Client: How can a small binder cover a site where hydrophobic and aromatic side chains lie among polar and charged ones? The target is the type II toxin-antitoxin system HicB family antitoxin from Oscillospiraceae.

Its sequence is: MIYSYPGCFFQRPDGKYCVVFSDLNNLAAFGSSFDQALANAVNLLAGYIYNLIMKKERIPEPSDIQTLRPYVGDGYSRAFFQTVNVDVDEYAKYYYNSKTEATVTLPRWLEEYARREQIDISAVIQAYLTERYNKQHTVG

The starting 64-residue minibinder is: DKKLELIIVFADADAENDKNIWKIYDLMFEFIDEKDDKKREEILKKIRKLAKKFGFKVAVVPKQ

Consultant: It has to bury greasy surface while leaving polar groups with partners or water. The starting design uses its first strand, the following loop and its first helix. All structures and binding effects here come from computation, not measurement. Each candidate is built on, and compared with, the incumbent, the best design so far.

Client: Does I8L+I32S weaken or strengthen the association with the target?

Consultant: It is predicted to weaken it. Binder I8 only grazes the target around L27 and A28, while binder I32 rests against target K16 and G31. Serine would give up that nonpolar bulk, but the candidate has no reliable pose, and neither swap can be blamed alone.

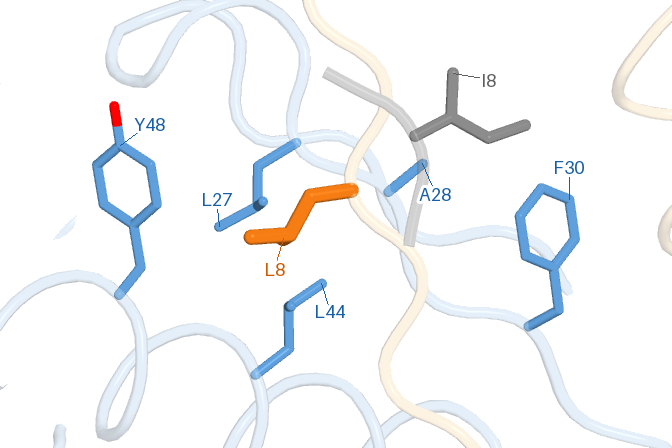
I8L overlaid on the earlier pose near target L27, A28 and F30, with the old side chain gray, the new one orange and target residues blue. The close-ups each come from a single predicted structure, whose polar contacts are dashed; a bond that most other predictions lack is treated as absent in the text.

Client: Tell me whether I8K+V9A hurts or helps binding.

Consultant: It hurts, in the prediction. Binder V9 lies against target N25. Alanine shortens that side chain while lysine puts a charge next door. Either might disturb the strand's fit, though the new contacts are too uncertain to tell.

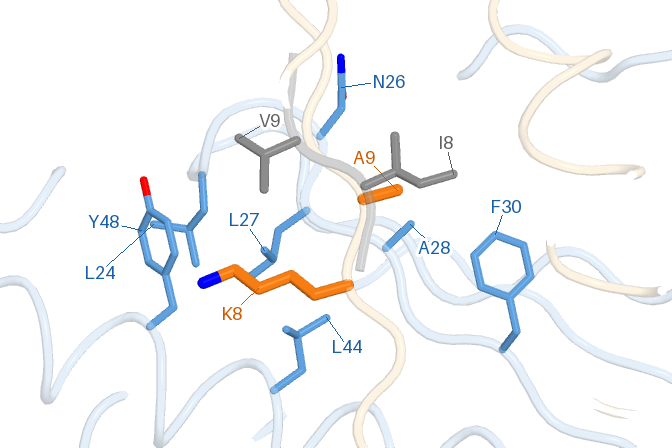
I8K+V9A overlaid on the earlier pose, near target L24, N26, L27 and A28.

Client: Could K19L+Y25V weaken the interaction?

Consultant: Yes, it is expected to. In the binder's helix, K19 meets target Y71, and Y25 covers target C18, V20, A28 and F30. The candidate cannot be placed with confidence. Valine's short reach and poor suitability for helices are possible causes, but the swaps come together.

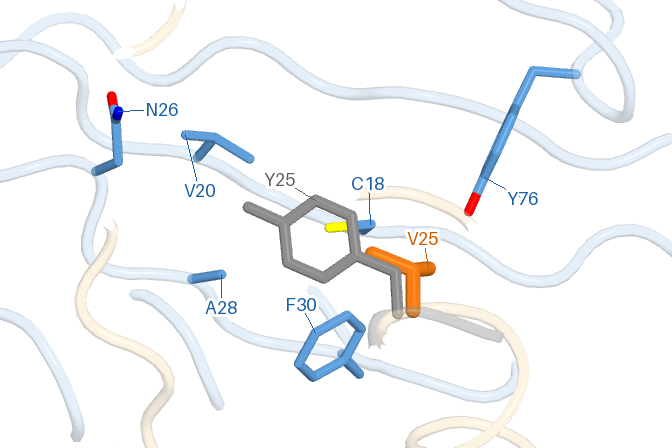
Y25V beside target C18, V20, A28 and F30.

Client: Does F10P weaken or strengthen the association?

Consultant: Neither, by the prediction, so the incumbent stays. Binder F10, in the loop, makes a backbone hydrogen bond with target N25 and leans on target N26. Proline's contacts are uncertain, leaving the even result unexplained.

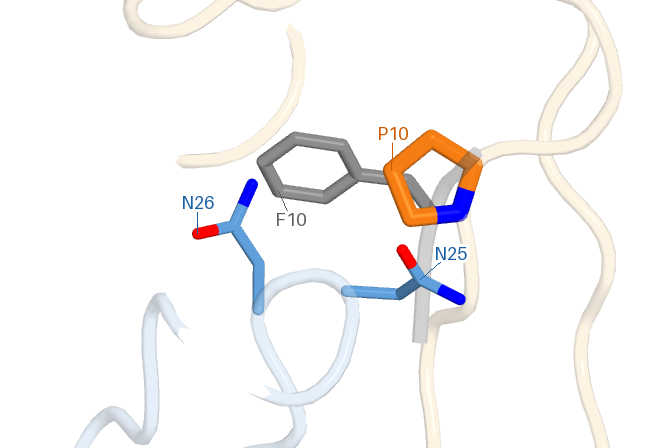
F10P beside target N25 and N26.

Client: Does M28F+V61R hurt or help?

Consultant: Neither; predicted binding is about the same. Phenylalanine meets target F30 just as methionine does. On the binder's second strand, V61 only brushes target L44, whereas arginine hydrogen-bonds to target Y91 and the backbone of target N43. Those bonds may merely repay the cost of shedding water. Neither swap is kept.

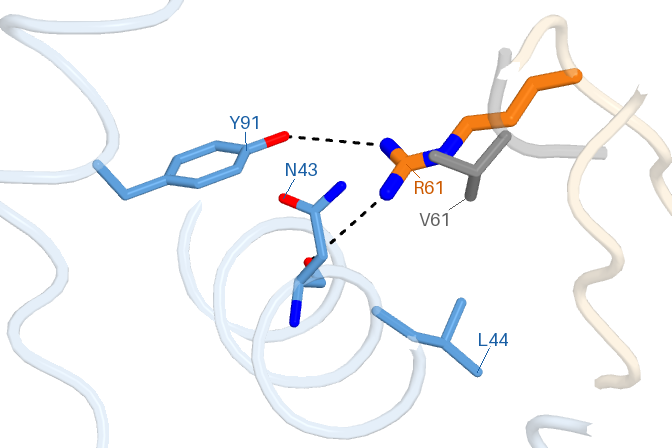
V61R beside target N43, L44 and Y91.

Client: Could W22E weaken the interaction?

Consultant: Yes, weaker binding is predicted. Binder W22 nestles among target F10, Y71, G73 and Y76 and hydrogen-bonds to the backbone of that Y71. With glutamate, no dependable pose emerges. A small charged group is presumably a poor substitute for a broad ring among aromatic neighbors.

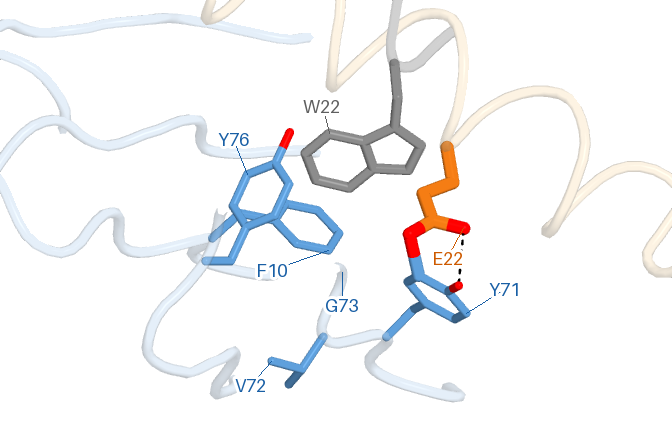
W22E among target F10, Y71, G73 and Y76.

Client: Is the association weaker or stronger with W22L+Y25L?

Consultant: Weaker, as modelled. The binder loses the ring by target Y71 and Y76 and the ring over target A28 and F30, and its placement becomes uncertain. Leucine is hydrophobic too, which suggests that greasiness alone is not enough for at least one of these positions.

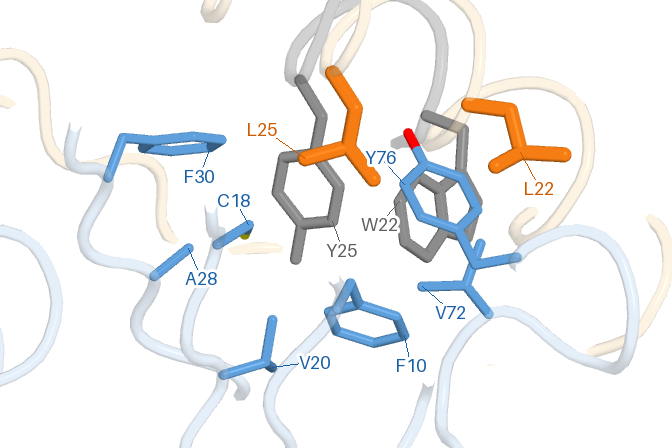
W22L+Y25L near target F10, C18, F30 and Y76.

Client: Say whether L6V+I7G hurts or helps.

Consultant: It helps predicted binding, and this candidate becomes the incumbent. Binder L6 skims target A28 and F30, and its valine replacement skims target L44. Binder I7 sits against target L27 and L44, whereas glycine hardly reaches the target. The contacts don't explain the gain; perhaps smaller side chains let the strand settle better.

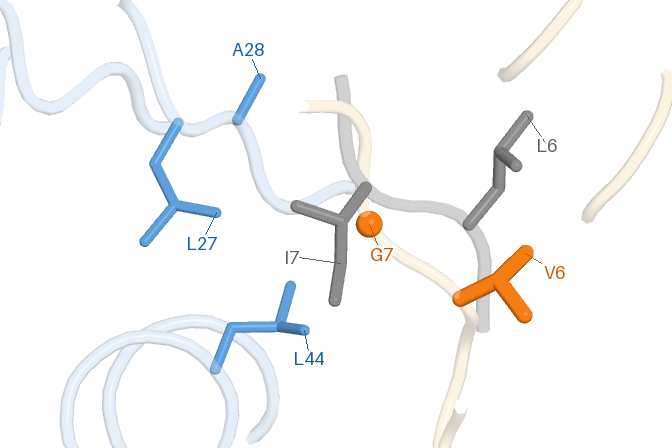
L6V+I7G beside target L27, A28 and L44.

Client: Could adding M28Q+F29I weaken the interaction?

Consultant: Yes, that is the prediction. Binder M28 touches target F30, and binder F29 spreads across target R12, K16, Y17, C18, F30 and Y76. The candidate has no trustworthy pose. Losing that ring or making its neighbor polar could each loosen the helix's hold.

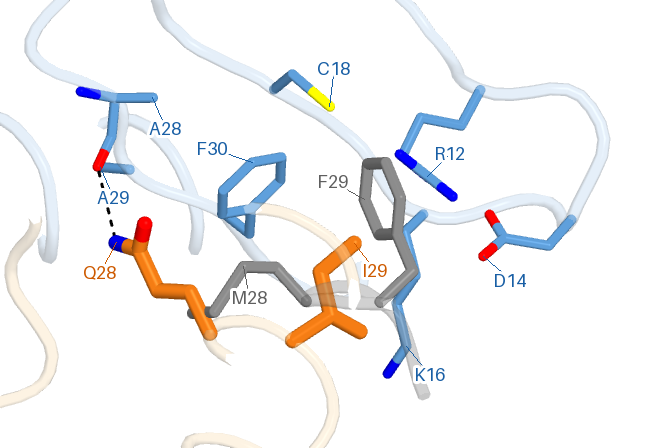
M28Q+F29I near target R12, K16, C18 and F30.

Client: Does K2W+I32F weaken or strengthen the association?

Consultant: It is computed to weaken it. Binder K2 lies along target Y94 and Y95, and binder I32 now meets target F30 and G31. Bulky rings may not fit one or both places, although without a reliable pose that remains a guess.

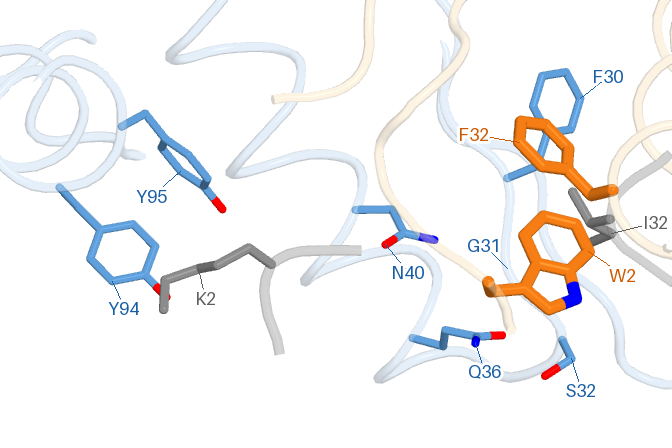
K2W+I32F near target F30, G31, Y94 and Y95.

Client: On this incumbent, does F10P hurt or help?

Consultant: Here it is predicted to hurt. Proline touches target N25 and N26, but phenylalanine's backbone hydrogen bond with that N25 is gone, plausibly because proline has no amide hydrogen. The same swap is about neutral in the starting design, so its cost seems to depend on the neighboring strand.

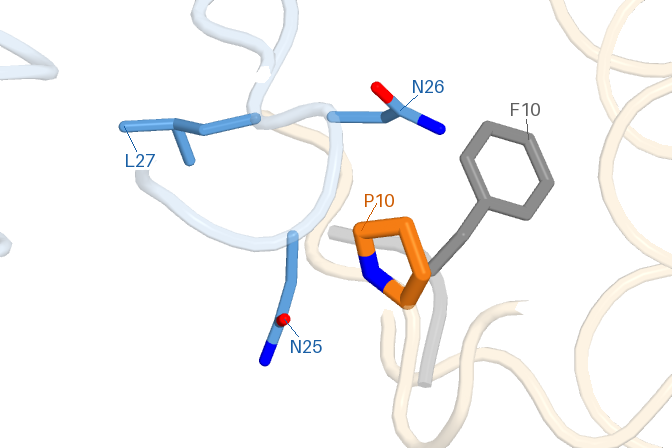
F10P beside target N25, N26 and L27.

Client: Could I8Y weaken the interaction?

Consultant: Yes, it is expected to weaken it. Binder I8 now shares a backbone hydrogen bond with target A28, as paired strands do. Tyrosine instead leans on target L44, and binder I32 loses target F30. The larger ring may pull the strand away from its partner.

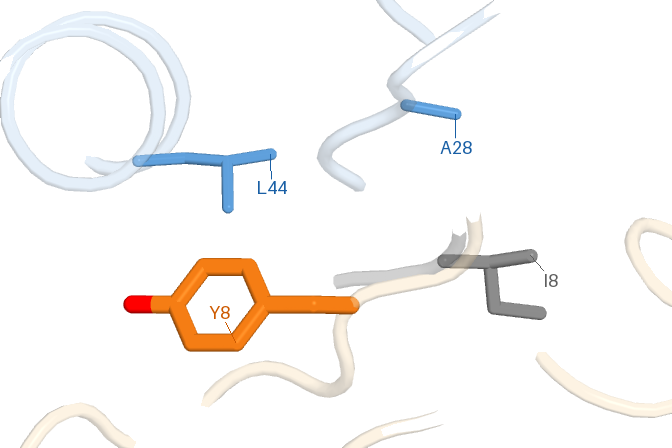
I8Y beside target A28 and L44.

Client: Does E5W+F29Y make the association weaker or stronger?

Consultant: Weaker, according to the prediction. Binder E5 touches target N40, and tryptophan adds target N43. Tyrosine at binder position 29 hydrogen-bonds to the backbone of target Y17 but gives up target C18 and Y76. The whole binder shifts, its W22 trading target F10 and Y71 for D74, so the cause is hard to isolate.

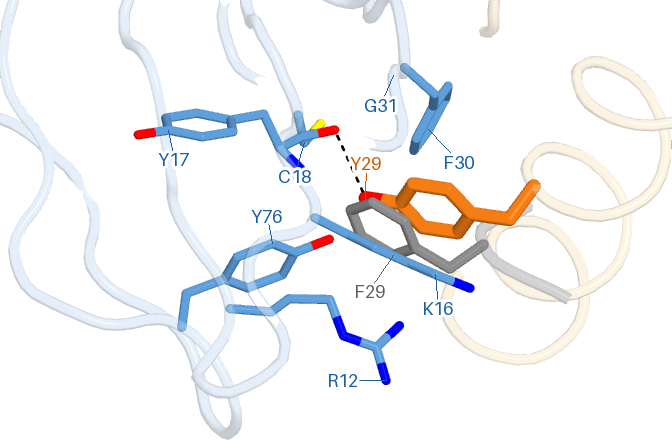
F29Y among target R12, K16, Y17 and F30.

Client: Tell me whether V9Q+Y25E hurts or helps.

Consultant: It helps predicted binding greatly, and both swaps join the incumbent. Glutamine keeps valine's contacts with target L27 and Y48, adding hydrogen bonds to that tyrosine and the backbone of target L24. Glutamate leaves target C18, V20 and A28 but stays against F30, forms a salt bridge with target R12 and hydrogen-bonds to target Y76.

The pose shifts too: binder F10 gains a backbone hydrogen bond to target N26, while binder W22 leaves target F10 and Y71. Well-matched polar partners probably outweigh the lost packing, though neither swap earns the credit alone.

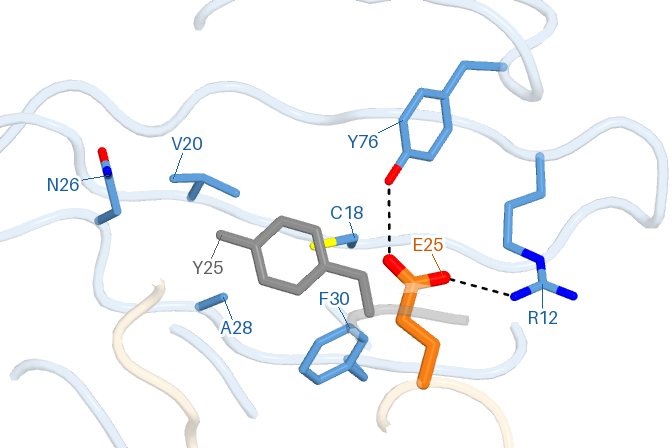
Y25E among target R12, A28, F30 and Y76.

Client: Could E5F+F29E weaken the interaction?

Consultant: Yes, the modelled interaction is weaker. Binder position 5 moves from target N40 and L44 to N43 and Y95. Binder F29 covers target R12, K16, F30 and G31, whereas glutamate scarcely makes contact and finds no salt bridge. Binder E25 also loses its bond to target Y76. Nearby positive charges apparently don't guarantee an acid a partner.

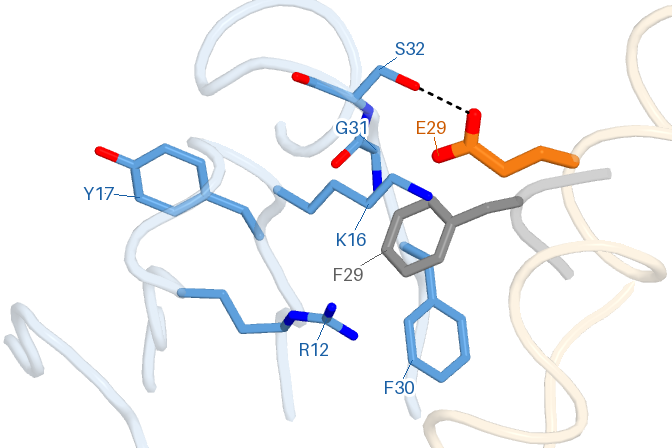
F29E near target R12, K16, F30 and G31.

Client: Does A59W+K63Q weaken or strengthen the association?

Consultant: It is predicted to do neither. Binder A59 hardly reaches the target, while tryptophan lies against target L27, Y48 and N51. Glutamine keeps lysine's hydrogen bond to target N40 and also touches N43. Binder Q9 loses its packing against target Y48, which may offset the gains. The incumbent stays.

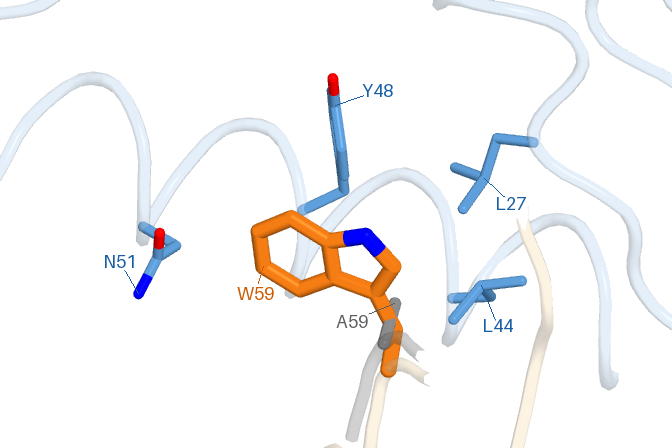
A59W beside target L27, L44, Y48 and N51.

Client: Does K63E hurt or help?

Consultant: It helps in the prediction, and is kept. Binder K63 hydrogen-bonds to target N40. Glutamate instead rests against target N51, forms a salt bridge with target K55 and makes a backbone hydrogen bond to target Y96. Binder P62 loses its bonds to target N43 and Y91, while binder K2 gains target Y94 and Y95. Since glutamine here stays by target N40, the negative charge plausibly drives the move.

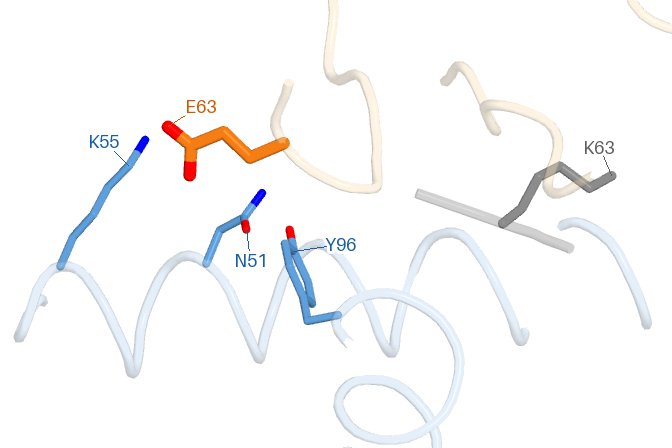
K63E beside target N51, K55 and Y96, with the old binder overlaid on the new pose.

Client: Which design comes out best overall?

Consultant: The one carrying L6V+I7G+V9Q+Y25E+K63E. It is predicted to bind far better than the start, with a confidently modelled interface.

Its sequence is: DKKLEVGIQFADADAENDKNIWKIEDLMFEFIDEKDDKKREEILKKIRKLAKKFGFKVAVVPEQ

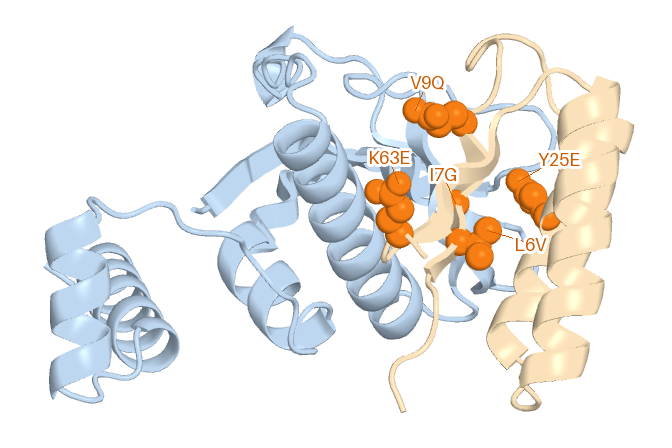
The whole final complex, with the target pale blue, the binder pale orange and side chains that differ from the start as orange spheres.

Client: So what does this target want from a binder?

Consultant: The predictions favor a strand and loop held by backbone hydrogen bonds, from binder I8 to target A28 and binder F10 to target N26, preceded by the smaller pair V6 and G7. They favor polar side chains with specific partners: binder Q9 for target L24 and Y48, binder E25 for target R12 and Y76, and binder E63 for target K55. On the helix, they favor keeping aromatic W22 and F29, with nonpolar M28 and I32 against target F30.

They argue against tyrosine at binder position 8, proline at 10 and glutamate at 22. Replacing binder F29 or I32, or putting valine or leucine at 25, also fares poorly, though only paired swaps support that. Extra contacts alone, as with tryptophan at 59 or arginine at 61 in their paired candidates, need not bring a predicted gain.